# Mutating a nanobody against a Thorarchaeota DUF5659 protein

The target is the DUF5659 domain-containing protein from a Thorarchaeota archaeon.

Target sequence: MESYKTSDIVLAAYLRLSGCQIIGIEKEGRQGTFVFASVDESLIRTFGLGNATVEPVAFHGAIRQLTTSVRLVDA

Starting nanobody, numbered sequentially along the chain: QVQLQESGGGLVQAGGSLRLSCAASGSSGRIFIAGWYRQAPGKQRELVAHSVDGVVINYADSVKGRFTISRDNAKNTVYLQMNSLKPEDTAVYYCNAELLSPTEPGDDYWGQGTQVTVSS

In silico complex, binder last:
């Protein structure tokens, strides 16, 4: 039961579109950190190697939605 | 074609409870970001509760401890459980949802609103 945290919104959008479930959003100032329940390490590796692919319109929407979510977090 | 349908509003005495529902239909997208807002006559619409992927992000201070937002993924529905209702909770309640799909854009939708009236 290890959570995975990232403040990289591009990675977060990729993970969410790949089916990883968000379990929290932490905010420090305007910086958001997304907490996922668990993440298959292969997804992280694929992303880090530049091999990740997404549908571009869905990806843009996910980025926008995650950005909005950080803005609404109670600081 | 996408529709959010609110239900569950009505008249209730102070101290009572209501559960609002907001069901999404007309899309293969699943509710990802959900919010409940309310607007009393002559006032601006205000946030009541907000969630991301079923995780509660925020409640308005005036409803903390009394209201609970939740989600049923199988029904693509978001709920607002309202307990210990007060006359100042009287308002039209709107659900707002952003749907997410791997193959479709995430769009922002609003329901038509449902009236909640709390009598003293």
């Amino acid at each position: 039961m290890e959570s995975y945290k990232t403040s990289d919104i591009v990675l977060a959008a990729y993970l969410r579109l790949s089916g990883c479930q968000i379990i929290g959003i932490e905010k420090e100032g305007r910086q958001g950190t997304f907490v996922f329940a668990s993440v298959d390490e292969s997804l992280i590796r694929t992303f880090g190697l530049g091999n990740a692919t997404v549908e571009p319109v869905a990806f843009h929407g996910a980025i926008r939605q995650l950005t909005t979510s950080v803005r609404l977090v109670d600081a | 074609q996408v529709q959010l349908q609110e239900s569950g509003g009505g008249l209730v005495q102070a101290g009572g409870s209501l559960r609002l529902s907001c069901a999404a239909s007309g899309s293969s997208g699943r509710i990802f970001i959900a919010g409940w807002y309310r607007q009393a006559p002559g006032k601006q619409r205000e946030l009541v509760a907000h969630s991301v992927d079923g995780v509660v992000i925020n409640y308005a201070d005036s409803v903390k401890g009394r209201f609970t937002i939740s989600r049923d993924n199988a029904k693509n529905t978001v709920y607002l459980q309202m307990n210990s209702l007060k006359p100042e909770d009287t308002a039209v309640y709107y659900c707002n949802a952003e749907l997410l799909s791997p193959t479709e854009p995430g769009d922002d939708y609003w329901g038509q609103g449902t009236q909640v009236t709390v009598s003293s």

All the structures and effects that follow come from computation, and none has been measured in an experiment.

Step 1. We begin with two mutations in the nanobody, I33L in CDR1 and D108S in CDR3. Ile33 rests against the target's Gln65, while Asp108 makes no lasting contact. The pair outperforms the starting design in silico and becomes the parent, the best design so far, on which further mutations are made. Leu33 still meets Gln65, and the binder's Ile57 now reaches the target's Ser69. We cannot say which mutation is responsible.

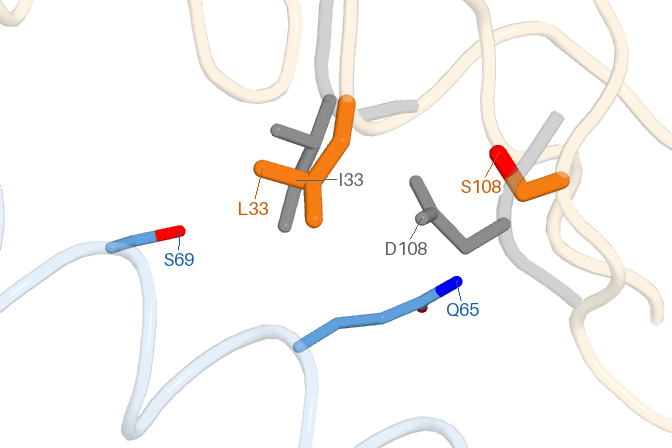
I33L and D108S are shown with the target's Gln65 and Ser69, with old side chains in gray, new ones in orange and target residues in blue. Dashes in these pictures mark polar contacts in a single prediction; the discussion ignores those that don't recur across predictions.

Step 2. Next come F32M in CDR1 and T103N in CDR3. Phe32 nestles among the target's Arg16, Ile22, Gln65 and Leu66, whereas Thr103 only grazes its Glu55 and Ala58. The result is a large predicted loss. The variant has no reliable placement on the target, so we cannot read new contacts. Losing the well-surrounded aromatic ring seems the likelier cause, although two things change at once.

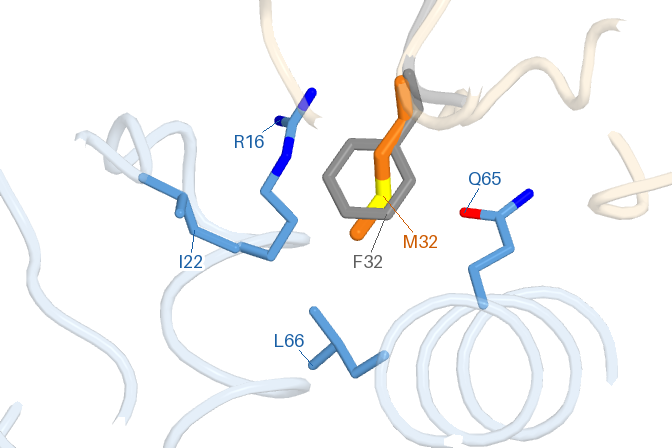
F32M is shown with the target's Arg16, Ile22, Gln65 and Leu66.

Step 3. Now F32L alone replaces that ring, amid the same four target residues. This variant underperforms the parent in silico by a wide margin, again without a dependable pose. Leucine is hydrophobic too, so greasiness is apparently not enough. The site probably needs the size and flat face of phenylalanine.

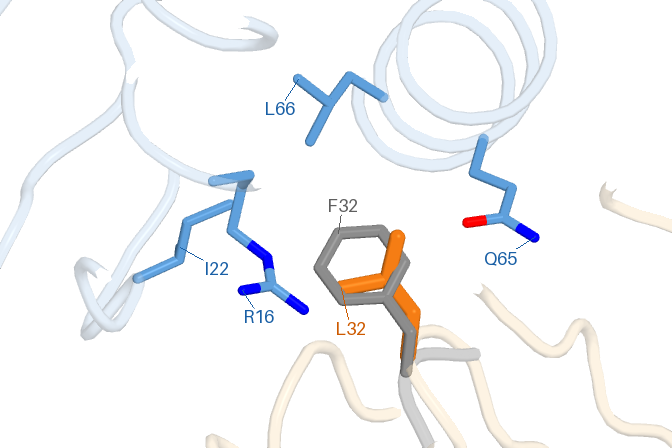
F32L appears among the target's Arg16, Ile22, Gln65 and Leu66.

Step 4. F32P changes that position again, together with P105Y in CDR3, where Pro105 lies against the target's Val57. By the score, the combination is inferior to the parent. No trustworthy complex emerges. Proline lacks the aromatic ring and constrains the backbone, which could account for the loss, but the tyrosine's share is unknown.

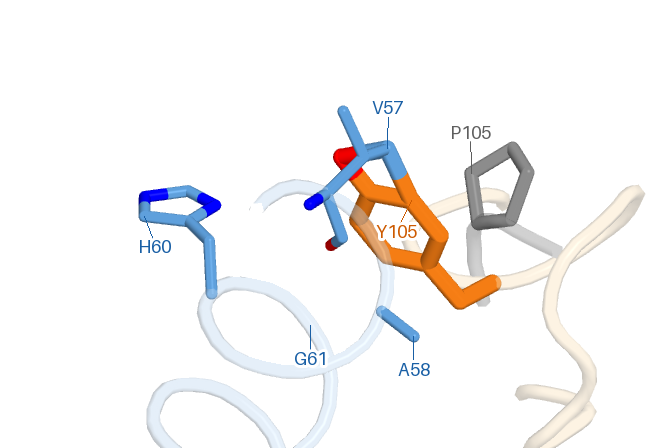
P105Y is shown with the target's Val57, Ala58, His60 and Gly61.

Step 5. D53G in CDR2 arrives with P105R, which replaces the proline beside the target's Val57. Asp53 touches the target's Arg16 and Ile22, forming a salt bridge to the first and a hydrogen bond to the backbone of the second. We get a large predicted loss, and the binder cannot be placed with confidence. A glycine has no side chain to make either bond, though the new arginine may also do harm.

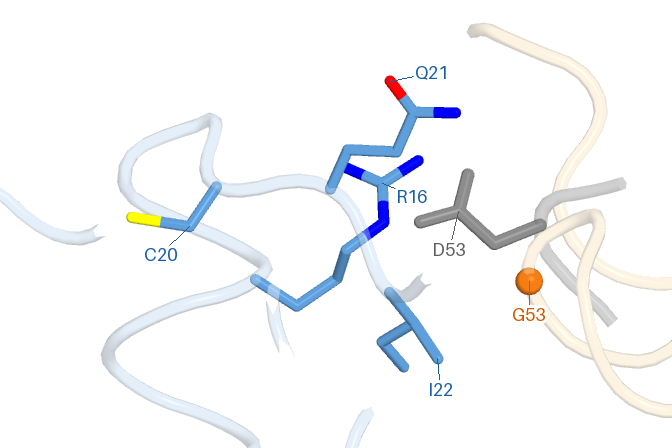
D53G, with the variant laid onto the parent's pose, is shown with the target's Arg16, Cys20, Gln21 and Ile22.

Step 6. E98G removes a CDR3 side chain that forms a salt bridge with the target's Arg64. The variant is superior by the score, so E98G joins I33L and D108S in the parent. Gly98 only brushes the target's Gln65, and the binder's Leu100 loses its packing against the target's Leu17. These contacts do not explain a gain. Perhaps the loop benefits from the extra room or backbone freedom of glycine.

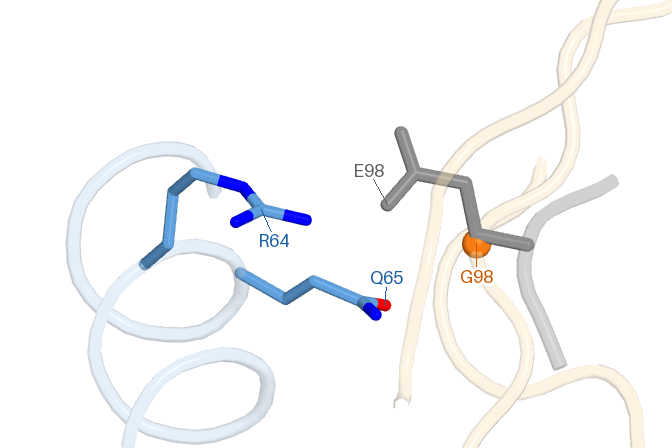
E98G is shown beside the target's Arg64 and Gln65.

Step 7. D53T, on its own, replaces the aspartate that bonds to the target's Arg16 and the backbone of its Ile22. The design badly underperforms in silico. Thr53 hardly reaches Arg16, both bonds are gone, and the neighboring Val52 comes away from the target's Ser69. Threonine is polar but neutral, which suggests that the negative charge matters here.

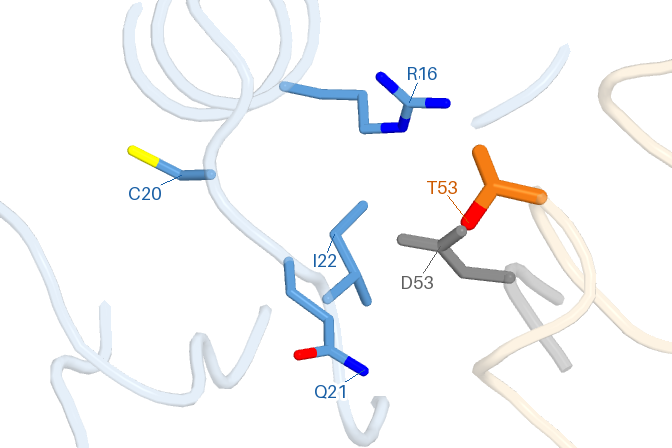
D53T appears with the target's Arg16, Cys20, Gln21 and Ile22.

Step 8. G98Q and P102W enlarge two CDR3 residues. Gly98 skims the target's Gln65, and Pro102 lightly touches its Leu17, Glu55 and Ala58. The predicted loss is large, and no convincing pose is found. Glutamine may undo the benefit of glycine, or trading a rigid proline for a bulky tryptophan may reshape the loop. This step cannot separate the two.

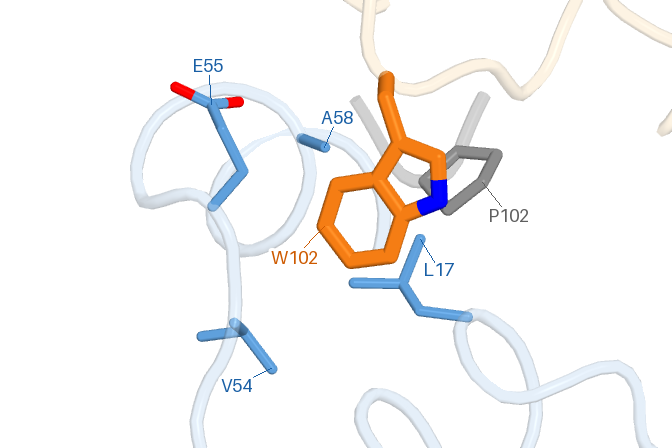
P102W is shown with the target's Leu17, Val54, Glu55 and Ala58.

Step 9. Here D53Y is paired with S101G in CDR3. Asp53 holds its salt bridge to the target's Arg16, while Ser101 has only glancing contact with the target's Leu17 and Ala58. The variant is far inferior by the score, and its placement is uncertain. Losing the charge at position 53 is a plausible cause, though the added glycine might also loosen CDR3.

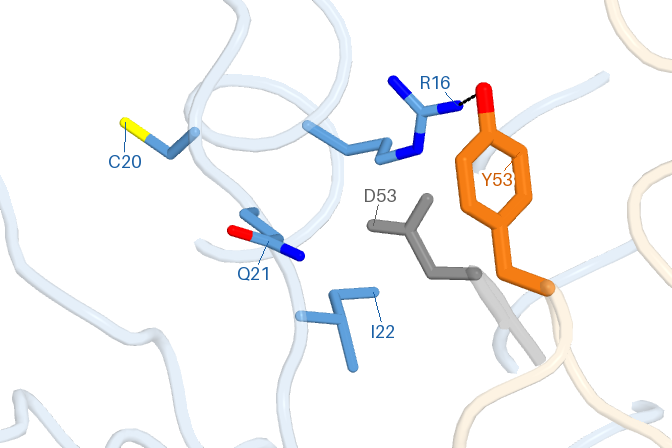
D53Y is drawn with the target's Arg16, Cys20, Gln21 and Ile22.

Step 10. D53F alone puts an aromatic ring where aspartate meets the target's Arg16 and Ile22. It brings a large predicted loss, with no pose we can rely on. A ring can stack against arginine in principle, but here it seems a poor substitute for a compact carboxylate.

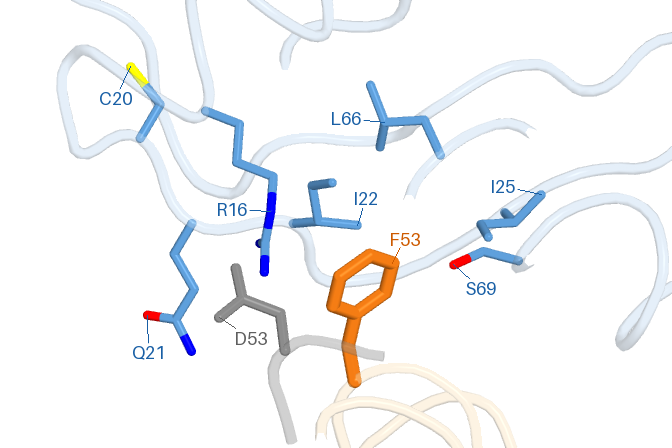
D53F is shown with target residues including Arg16, Ile22, Ile25, Leu66 and Ser69.

Step 11. P105E puts an acid in place of the CDR3 proline that leans on the target's Val57. It outperforms the parent in silico by a wide margin and is carried forward. Glu105 itself only grazes the target's Val57 and His60. Elsewhere, the backbone of Leu33 gains a hydrogen bond to the target's Gln65, His50 gains one to its Ser69, and Val55 settles against its Ile22. The binder's Asp53 loses its hydrogen bond but keeps its salt bridge. Releasing proline's constraint may let the whole binder seat better, and the charge may contribute. Tyrosine and arginine appeared here only alongside other mutations, so they cannot settle that question.

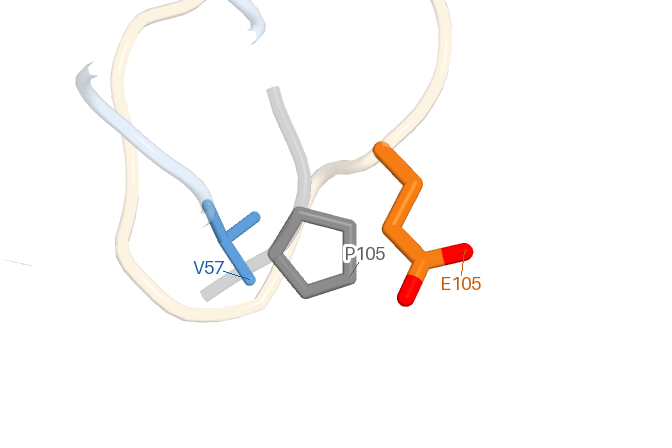
P105E, with the old binder laid onto the new pose, is shown beside the target's Val57.

Step 12. G98H adds a side chain where glycine scarcely touches the target's Gln65. By the score, it is far inferior to the new parent. His98 does press against Gln65, and other contacts appear: Val52 with the target's Ile25, Leu100 with its Arg16, and the Asp53 hydrogen bond to its Ile22 backbone. But Leu33 loses both its packing and its hydrogen bond with Gln65, and His50 loses its bond to the target's Ser69. The new histidine seems to displace contacts worth more than those it brings.

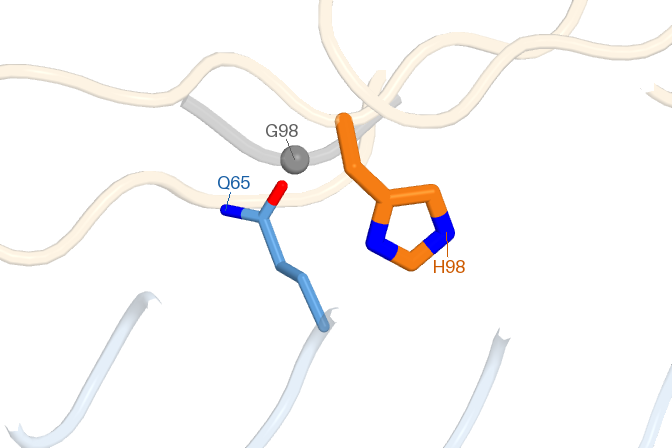
G98H is shown next to the target's Gln65.

Step 13. D53S substitutes a small hydroxyl side chain for the aspartate paired with the target's Arg16. A large predicted loss follows. Ser53 makes only faint contact with the target's Arg16 and Ile22, and the binder's Val55 slips off Ile22. In the nanobody framework, Lys64 loses a salt bridge to the target's Asp74, while Asp61 is relieved of a close like-charge approach to that residue. The bridge to Arg16 may therefore help to orient the entire binder.

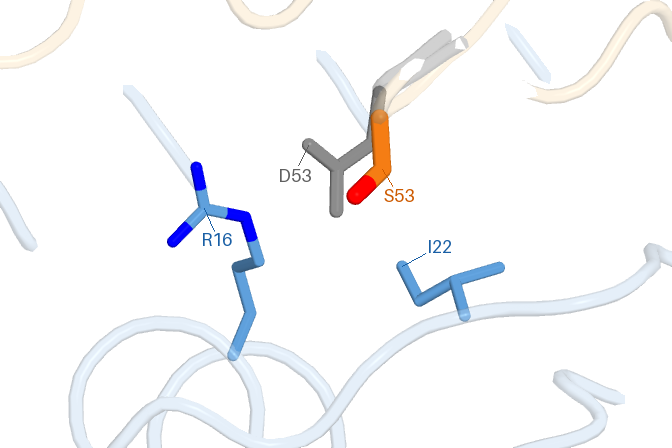
D53S appears with the target's Arg16 and Ile22.

Step 14. D53S returns, this time with I57V in CDR2. In the parent, Asp53 pairs with the target's Arg16, and Ile57 lies across its Ile25, Ser69, Leu72 and Val73. The double mutant underperforms in silico, though less severely than D53S alone. Val57 keeps only Val73 of those four partners but adds a backbone-to-backbone hydrogen bond with the target's Asp74. Ser53 now rests on the target's Ile22, and Val55 reaches its Gly24. Valine may partly compensate by letting CDR2 shift, but we never see it with Asp53 intact.

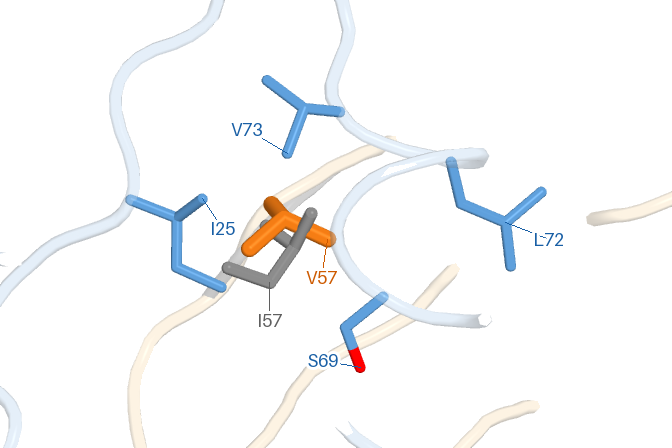
I57V is shown with the target's Ile25, Ser69, Leu72 and Val73.

Step 15. G106F introduces a ring at a CDR3 glycine that just brushes the target's Gln65. The variant is far inferior by the score and yields no credible complex. There may be too little room beside the target's helix, or the loop may need a backbone shape that favors glycine.

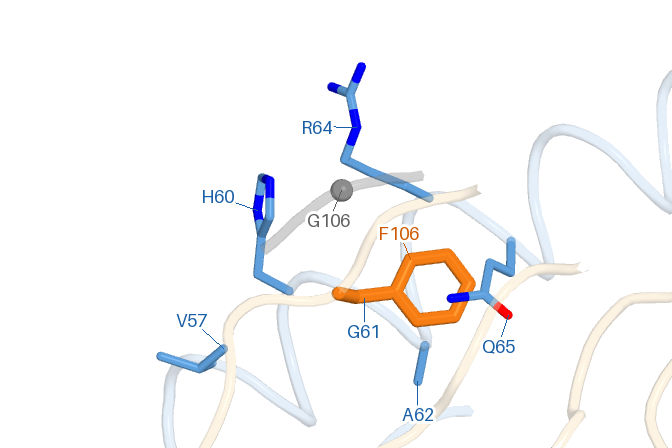
G106F, with the variant laid onto the parent's pose, is shown with target residues including His60, Gly61, Arg64 and Gln65.

Step 16. L100V shortens the CDR3 leucine that sits against the target's Gly61 and Ala62. The outcome is a large predicted loss. Val100 gives up that packing and only skims the target's Arg16, Leu17 and Gln65. Pro102 also leaves the target's Glu55, although Glu105 now packs against its Val57. Leucine's extra length is probably needed to reach those two small helical residues.

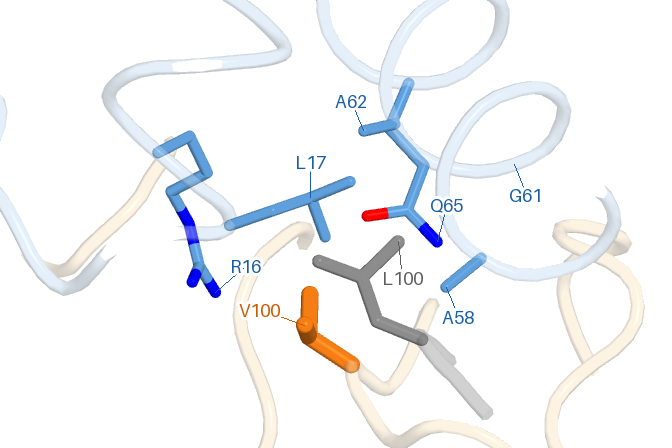
L100V is drawn with the target's Arg16, Leu17, Ala58, Gly61, Ala62 and Gln65.

The best design is thus the parent from step 11, carrying I33L, E98G, P105E and D108S. It far outperforms the starting nanobody in silico, and its interface is predicted with confidence.

Final sequence: QVQLQESGGGLVQAGGSLRLSCAASGSSGRIFLAGWYRQAPGKQRELVAHSVDGVVINYADSVKGRFTISRDNAKNTVYLQMNSLKPEDTAVYYCNAGLLSPTEEGDSYWGQGTQVTVSS

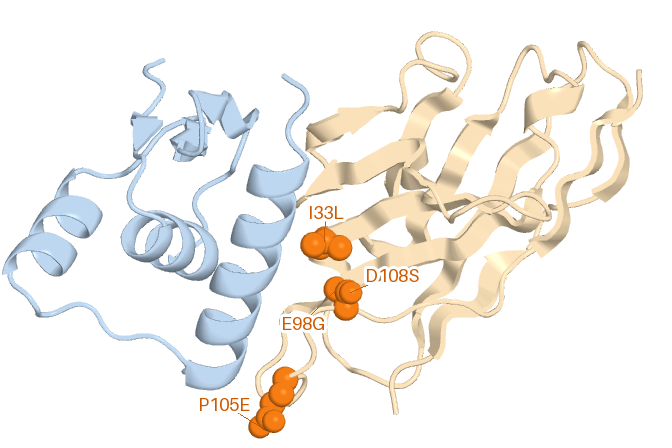
The final complex is shown with the target in pale blue, the binder in pale orange and the side chains that differ from the start as orange spheres.

So what does this target want from a binder? The predictions favor an aromatic ring at position 32, among the target's Arg16, Ile22, Gln65 and Leu66, and an aspartate at 53 to pair with Arg16. They also favor leucine's reach at 100, against the target's Gly61 and Ala62.

Around these anchors, the modelled binder lays the hydrophobic Ile57 across the target's Ile25, Leu72 and Val73, and hydrogen-bonds His50 to its Ser69. The backbones of the binder's Leu33, Leu99 and Asp107 all bond to the target's Gln65, and Asp107 forms a salt bridge with its Arg64. These supporting roles are read from the structure, since no single mutation of the parent tests them.

In CDR3, the predictions prefer glycine at 98 and 106 and glutamate over proline at 105, even though all three hardly touch the target. They argue against removing the charge at 53, giving up the ring at 32, shortening 100 or adding bulk at 98 or 106.